The starting design is a 69-residue minibinder modelled against an acyl-CoA thioesterase from Bacteroidales. Its second strand pairs, backbone to backbone, with a strand of the target, while its first and third helices lay side chains on the neighbouring surface. All structures and binding effects described here come from computation, not measurement.

Target sequence: MSKTLNSSLHDFKHRSPIQIRFNDIDQLSHVTNSVYQQYFDLGRLNYFTDVFEEQMDWESKGLILASITINYLKPIKMWDKIEVLSRIVEIGNKSLRMEQKIMNHSMNSIAAESQCVMVCYSNSLGETIKIPENWQKRIIAFENSVKLRVKI

Starting binder sequence: MSEEERFVADRVRYYLRFAGVRPLSDEELLQLFGGPFDVSQDGNTLTYSQSEENMRAFFRALRRLKERQ

The two are predicted to dock like this:
């Protein structure tokens, strides 16, 4: 069990600890499903900050969520110790495909999983734009492996 | 409000924060983005998507809101 869990998490090099807040909790002392997406959002923001080594500037170049599939697997309770695990699995022309998991260390289990597509957008241009080359280089250097769909 | 509508409202609120737009009511949020989102839940799986055309329209609307505040 723990050996199999550890091997499934082997490729997730980025981890973002999450502080569960009182307002995250419903009457049953569980994190509500709508809050899981906020945890995934924060995991993505931390990933971009850490890996790209710059703050996102929505006027010139930002990443927006074009799609996401979330699988809710187990409840999260108020005092659980959780992290969001994030990795980029594919670089497209204007998009990044990511996988994320919420690891619950208190339960030694995965509470939720997601796959998403982020699209690069410039508010000043009013349109989607190519993934910056320096972001692509940093992703390739950081991840163990990543699929490339760009023409280079 | 449905779970799908709540998901969309939270998504819109997320982008409002980055755009520097004042907090809006749930009704205002859904009017901005309520139509073109594709959100569904089947058992333990939630799926959300939006087209590139809808993304452009949404961010154009956000820019206009920011300019008016």
């Amino acid at each position: 069990m723990s050996k199999t869990l550890n091997s499934s998490l082997h490729d997730f090099k980025h981890r973002s600890p999450i502080q569960i807040r009182f307002n995250d909790i419903d009457q049953l002392s569980h994190v509500t499903n709508s809050v899981y997406q906020q945890y995934f959002d924060l995991g993505r923001l931390n990933y971009f900050t850490d890996v790209f080594e710059e703050q996102m500037d929505w006027e010139s170049k930002g990443l927006i969520l074009a799609s996401i599939t979330i699988n809710y697997l187990k409840p999260i309770k108020m005092w659980d110790k959780i992290e969001v695990l994030s990795r980029i699995v594919e670089i497209g022309n204007k998009s990044l495909r990511m996988e994320q998991k919420i690891m619950n260390h208190s339960m030694n289990s995965i509470a939720a999983e997601s796959q998403c597509v982020m699209v690069c957008y410039s508010n000043s241009l009013g349109e989607t734009i190519k993934i910056p080359e320096n972001w692509q280089k940093r992703i390739i250097a950081f991840e163990n492996s990543v699929k490339l769909r760009v023409k280079i | 409000m449905s779970e799908e509508e709540r998901f969309v409202a939270d998504r819109v609120r997320y982008y409002l924060r980055f755009a520097g737009v004042r907090p809006l009511s749930d009704e205002e949020l859904l009017q901005l983005f309520g139509g073109p989102f594709d959100v569904s839940q089947d058992g333990n799986t939630l799926t959300y998507s939006q087209s590139e055309e809808n993304m452009r329209a949404f961010f154009r609307a956000l820019r206009r809101l920011k300019e008016r505040q």

The strand pairing runs along target residues Ala66 to Tyr72. In the binder's first helix, Arg11 forms a salt bridge with target Asp41, and Tyr15 rests on target Trp58 and Ile64. From the third helix, Met55 and Phe59 also reach target Ile64. Each design below makes substitutions in the baseline, meaning the best binder so far.

## Design 1

Does Gln50 to Ile leave binding intact? Yes, and it is predicted to improve it. On the binder's pairing strand, Gln50 hydrogen-bonds to the backbone of target Leu65. Ile gives up that bond but packs against target Ala66 and keeps the backbone pairing, while binder Tyr48 picks up a bond to the Leu65 backbone. Ile's branched, nonpolar side chain probably suits both the strand and its small neighbour. This design becomes the baseline.

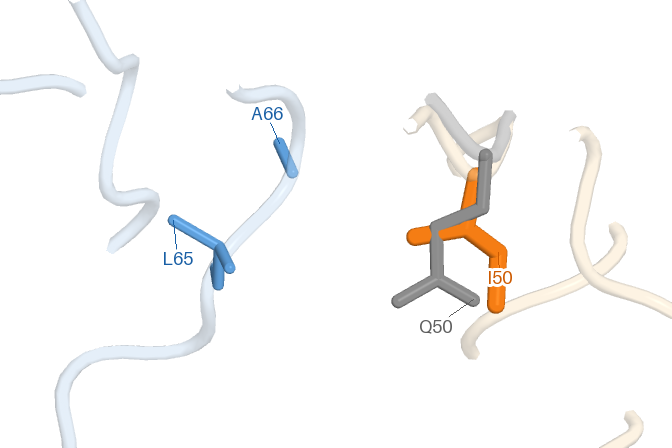
Gln50 to Ile beside target Leu65 and Ala66, with the old side chain in gray, the new one in orange and target residues in blue. Throughout, dashed lines are the polar contacts of just the one model drawn; some don't hold up in repeat predictions, and the text doesn't count them.

## Design 2

How does a design with Tyr48 to Val, Met55 to Val and Arg63 to Ser fare against the baseline? It fares far worse in the prediction. Tyr48 lies across target residues Leu65 to Ile68, whereas Val keeps only the backbone pairing. In the third helix, Val55 trades target Ala66 for Tyr121, and Ser63 loses the hydrogen bond to the backbone of target Asn123. All three side chains shrink, so lost reach is a plausible cause.

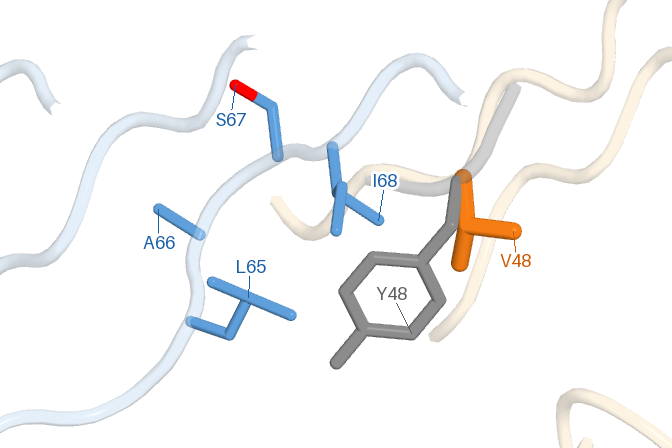
Tyr48 to Val beside target Leu65, Ala66, Ser67 and Ile68.

## Design 3

How would you describe the impact on binding of Tyr14 to Phe, Phe18 to Met, Ala19 to Leu and Gln41 to Met? Positive, the model suggests. In the first helix, Phe14 adds target Leu45 and Trp58 to the existing Asp41 contact, and Met18 stays on Trp58. Leu19 reaches target Trp58, Glu59 and Asn123, where Ala had no steady contact. On the first strand, Met41 settles against target Tyr72, which Gln only grazed. Broader nonpolar packing probably helps, though no single substitution can take the credit. All four enter the baseline.

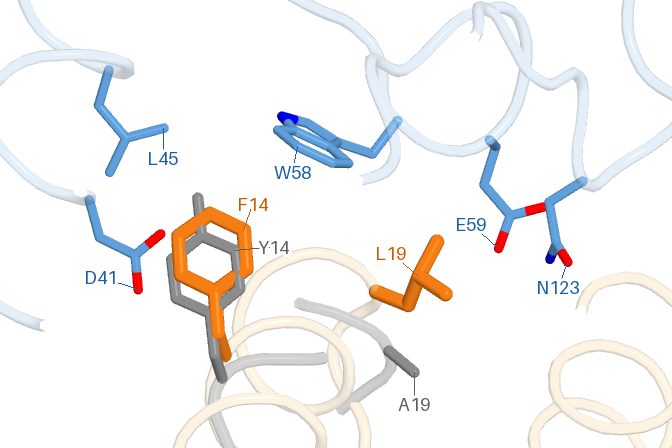
Tyr14 to Phe and Ala19 to Leu among target Asp41, Leu45, Trp58, Glu59 and Asn123.

## Design 4

Is there any binding benefit from Asp42 to Arg? No benefit and no harm are predicted. Neither side chain at this first-strand position holds a steady contact with the target, which may be why reversing the charge matters so little. The baseline keeps Asp42.

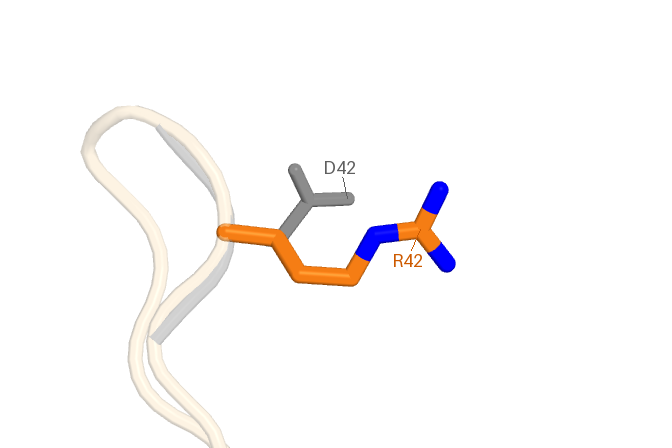
Asp42 to Arg, with no target residue near enough to draw.

## Design 5

True or false: a design with Phe14 to Leu, Leu19 to Ser and Tyr48 to Phe would outbind the baseline. False, the two are predicted to roughly tie. Leu14 and Ser19 barely reach the target. Phe48, lacking the hydroxyl, loses the hydrogen bond to target Leu65 but still packs on Leu65 and Ile68. New contacts elsewhere, including a salt bridge from binder Glu52 to target Lys94, may offset the losses. The baseline stands.

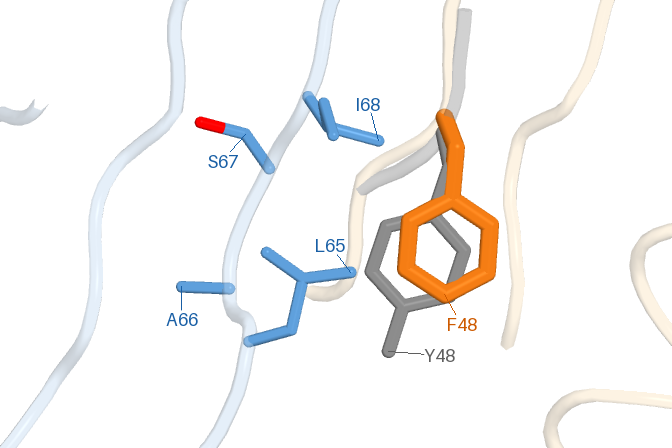
Tyr48 to Phe along target residues Leu65 to Ile68.

## Design 6

Might Met41 to Pro be expected to weaken binding? Yes, much poorer binding is expected. Met packs against target Tyr72, while Pro makes no steady contact, although binder Leu46 now touches that ring. Proline also lacks a backbone amide hydrogen and fits poorly in strands, so the cost may include a disturbed binder sheet. Met41 stays.

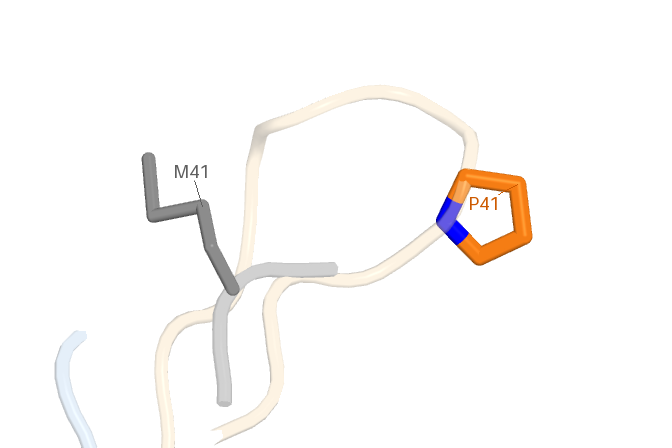
Met41 to Pro, with the old binder laid onto the new pose and no target residue close enough to show.

## Design 7

Does combining Phe7 to His, Thr45 to Ile, Arg56 to Ile and Phe59 to Ile leave binding intact? No, it is predicted to impair it. His7 gains a hydrogen bond to target Gln37 but loses Phe's packing on Ile68. Ile45 touches target Asn71 but cannot hydrogen-bond to it as Thr does. Position 56 remains peripheral, and Ile59 keeps target Ile64 and Tyr121 while adding Gly126. The losses at 7 and 45 could explain the decline, but neither is tested alone. None of the four is kept.

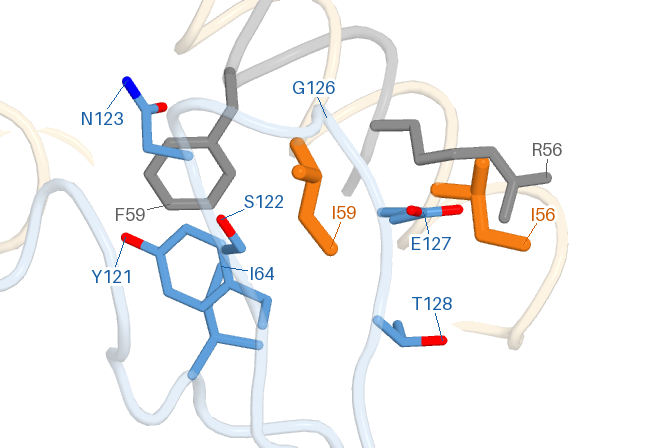
Phe59 to Ile and Arg56 to Ile near target Ile64, Tyr121, Asn123 and Gly126 to Thr128.

## Design 8

How does a design with Tyr15 to Trp, Ser49 to His, Phe59 to Ser and Lys66 to Tyr compare with the baseline? Its predicted binding is far worse. Trp15 keeps target Ile64 but loses Trp58 and the hydrogen bond to the Leu65 backbone. Ser59 replaces ring packing on target Ile64 and Tyr121 with a hydrogen bond to Tyr121. Tyr66 loses Lys's salt bridge to target Glu59, while His49 stays on target Ser67. Binder Phe14 and Leu19 also shed contacts, suggesting that the nonpolar cluster loosens. The baseline is unchanged.

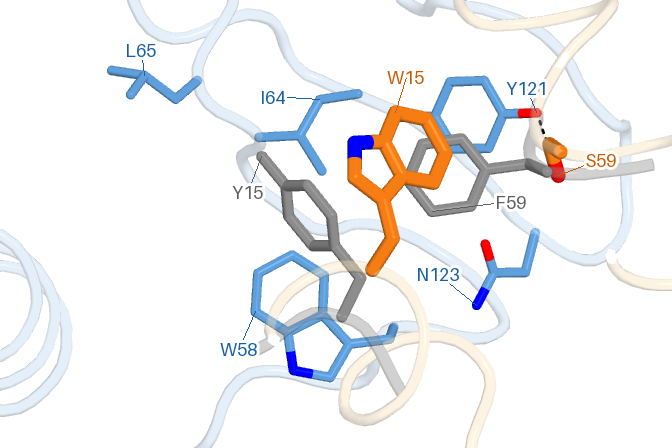
Tyr15 to Trp and Phe59 to Ser around target Trp58, Ile64, Leu65, Tyr121 and Asn123.

## Design 9

What impact does Tyr48 to Arg have on binding? A strongly negative one, by the prediction. Arg keeps the backbone pairing and the packing on target Ile68, and finds a hydrogen bond to target Gln37, but it abandons target Leu65, Ala66 and Ser67. As the only substitution, it shows how sensitive this position is. A charged group is probably a poor cover for the nonpolar surface here, and it is not adopted.

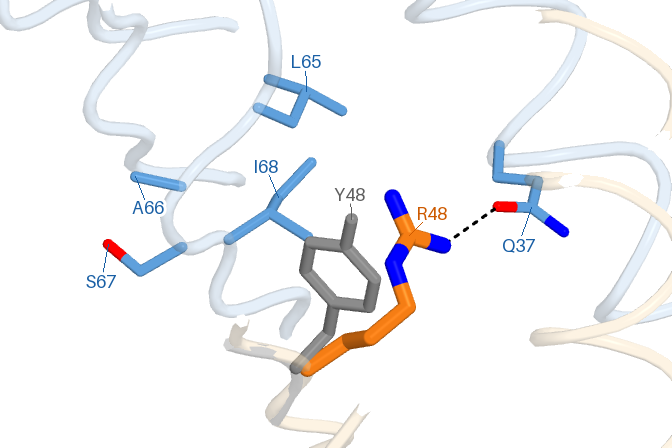
Tyr48 to Arg beside target Gln37 and Leu65 to Ile68.

## Design 10

Any binding benefit from Leu19 to Arg, Tyr48 to Ile, Phe59 to Tyr and Arg63 to Thr? None; together they are a large predicted liability. In the baseline these positions touch target Trp58, Leu65, Ile64 and Asn123, respectively. The new design cannot be placed on the target with confidence, so there are no reliable contacts to explain the result. It is set aside.

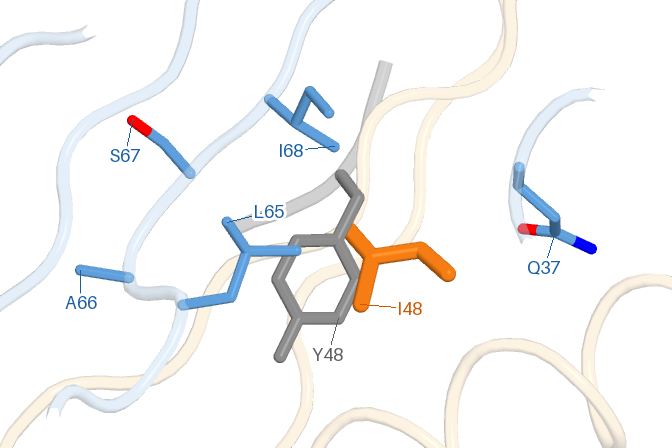
Tyr48 to Ile, with the variant laid onto the earlier design's pose beside target Gln37 and Leu65 to Ile68.

## Design 11

True or false: Phe14 to Tyr, Tyr48 to Arg and Glu52 to Asp would together outperform the baseline. False, the design is predicted to fall far short. Tyr14 loses Phe's contacts with target Asp41, Leu45 and Trp58, and the shorter Asp52 no longer reaches target Thr128. Arg48 retains only the backbone pairing. Since Arg48 is costly alone, it may account for much of the drop. The baseline holds.

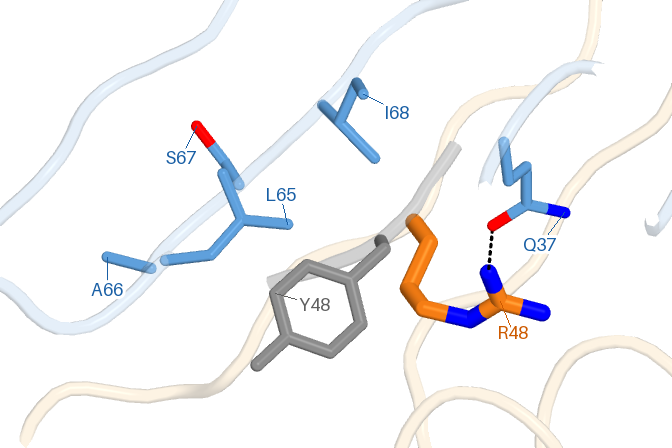
Tyr48 to Arg near target Gln37, Leu65, Ala66, Ser67 and Ile68.

## Design 12

Might Asn44 to Ile make the design bind more poorly? No, predicted binding is similar. This binder loop residue hydrogen-bonds to target Tyr72 from backbone to backbone, which Ile does too, so the side chain probably matters little. Asn44 remains.

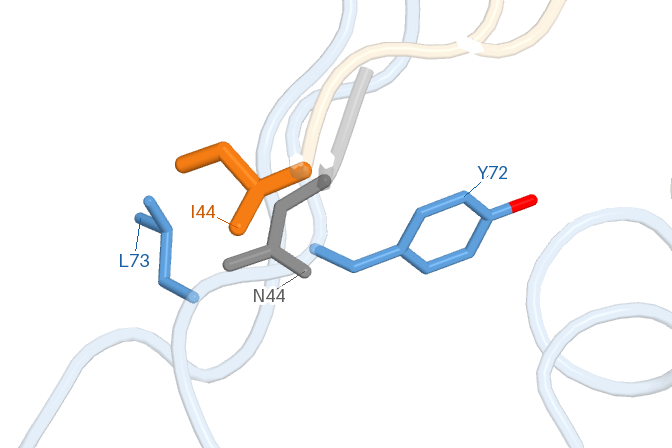
Asn44 to Ile next to target Tyr72 and Leu73.

## Design 13

Does Thr47 to Glu leave binding intact? Yes, it is essentially untouched in the model. On the pairing strand, Glu keeps Thr's packing against target Thr69 and adds a hydrogen bond to it. Such a bond may gain little over bonding to water. The baseline retains Thr47.

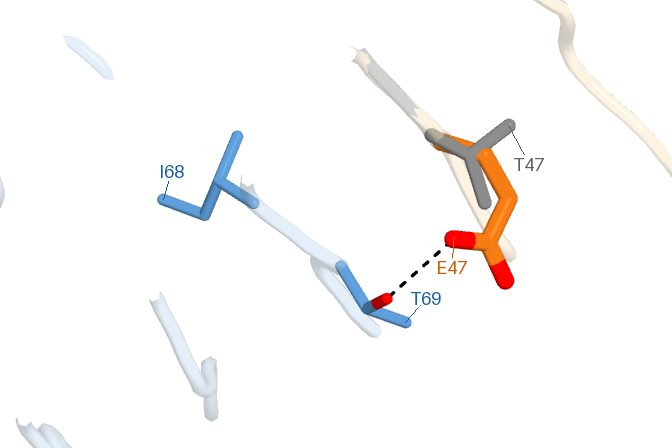
Thr47 to Glu opposite target Ile68 and Thr69.

## Design 14

How does the Glu3 to His design fare against the baseline? About equally, according to the prediction. At the start of the first helix, Glu only brushes target Asn33 and Ser34. His packs on both and hydrogen-bonds to target Tyr72. The contacts do not explain the lack of gain, and Glu3 stays.

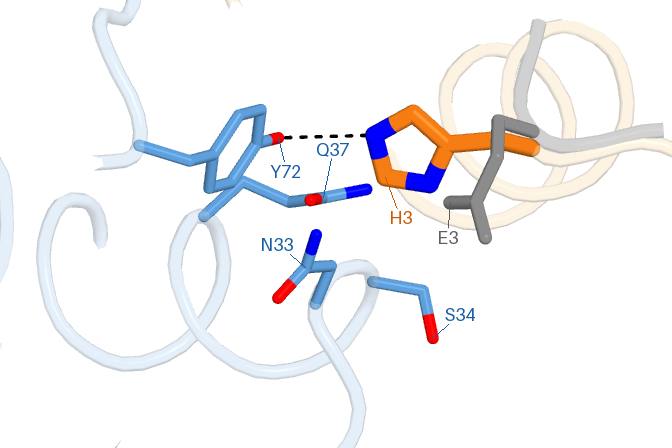
Glu3 to His near target Asn33, Ser34, Gln37 and Tyr72.

## Design 15

How would you describe the impact of Leu29 to Ile, Pro36 to Leu and Tyr48 to Met? Positive for predicted binding. Positions 29 and 36, in the second helix, make no steady target contact before or after. Met48 gives up Tyr's hydrogen bond and some packing, but still covers target Leu65 and Ile68, while binder Phe7 gains target Ile70. A flexible nonpolar chain may fit well here, or the other two substitutions may help through the binder's fold. All three join the baseline.

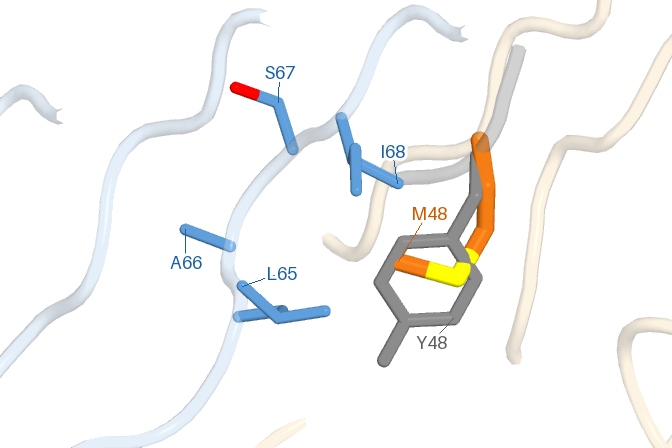
Tyr48 to Met against target residues Leu65 to Ile68.

## Design 16

Is there any binding benefit from Arg6 to Asn, Asn44 to Arg and Thr47 to Leu? The prediction shows neither benefit nor harm. In the first helix, Asn6 loses contact with target Ser34. Binder Arg44 keeps the backbone bond to target Tyr72 and adds packing there, while Leu47, like Thr, only skims target Ile68 and Thr69. These look like small trades at tolerant positions, and none is carried forward.

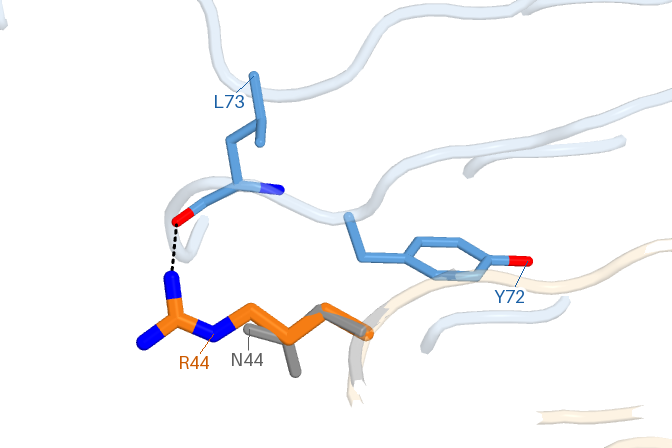
Asn44 to Arg beside target Tyr72 and Leu73.

## Design 17

True or false: a design with Arg11 to Gly, Met48 to Tyr, Glu52 to Asn and Phe59 to Trp would outbind the baseline. False, it is predicted to underperform. Gly11 loses the salt bridge to target Asp41, the hydrogen bond to Gln37 and the packing on Leu65. Tyr48 restores its bond to the target Leu65 backbone, Asn52 loses a faint contact with target Thr128, and Trp59 packs where Phe does. Binder Phe14 also slips off target Leu45 and Trp58. Gly11 is a likely contributor, as glycine also tends to destabilize helices, but it is not isolated. The baseline stays.

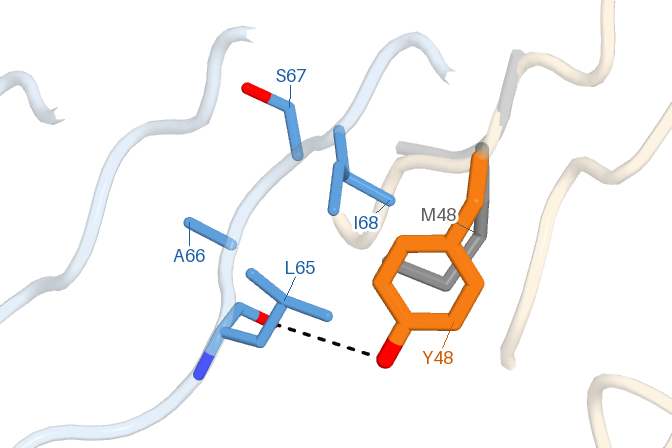
Met48 to Tyr beside target Leu65, Ala66, Ser67 and Ile68.

## What the predictions favor

The best binder is design 15, which also carries the substitutions of designs 1 and 3. It is predicted to bind far better than the starting design, with a confidently modelled interface.

Final binder sequence: MSEEERFVADRVRFYLRMLGVRPLSDEEILQLFGGLFDVSMDGNTLTMSISEENMRAFFRALRRLKERQ

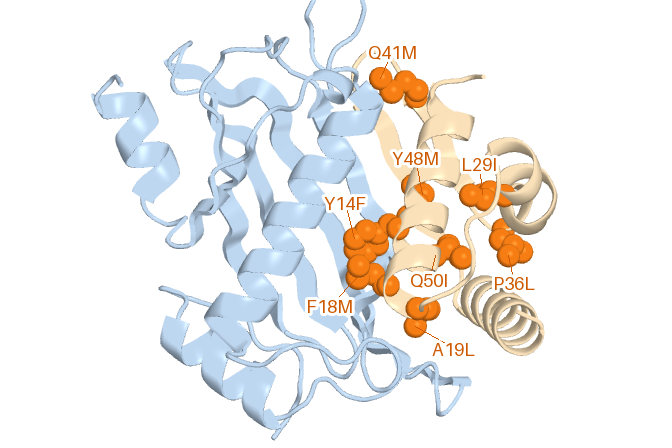
The final complex, with the target in pale blue, the binder in pale orange and side chains that differ from the start as orange spheres.

The predictions favor a binder that pairs its backbone with target Ala66, Ile68, Ile70 and Tyr72, then adds nonpolar cover. Binder position 50 does well with Ile against target Ala66. Position 48 appears to need a sizeable, uncharged side chain reaching both target Leu65 and Ile68, as Met, Tyr and Phe do. Position 41 prefers Met to Pro beside target Tyr72.

From the helices, the favored designs set binder Phe14, Tyr15, Met18 and Leu19 around target Trp58, and Met55 and Phe59 on target Ile64, although smaller residues at 14 and 19 are tolerated in one combination. They also keep binder Phe7 on target Ile68, and polar links from binder Arg11, Thr45 and Lys66 to target Asp41, Asn71 and Glu59, respectively. Support for these positions comes only from grouped substitutions.

The clearest things to avoid are Arg at binder position 48 and Pro at 41. Val or Ile at 48, Gly at 11 and Ser at 59 appear only in weaker combinations and deserve caution. Binder positions 3, 42, 44 and 47 tolerate the changes tried, but extra contacts at these margins bring no predicted gain.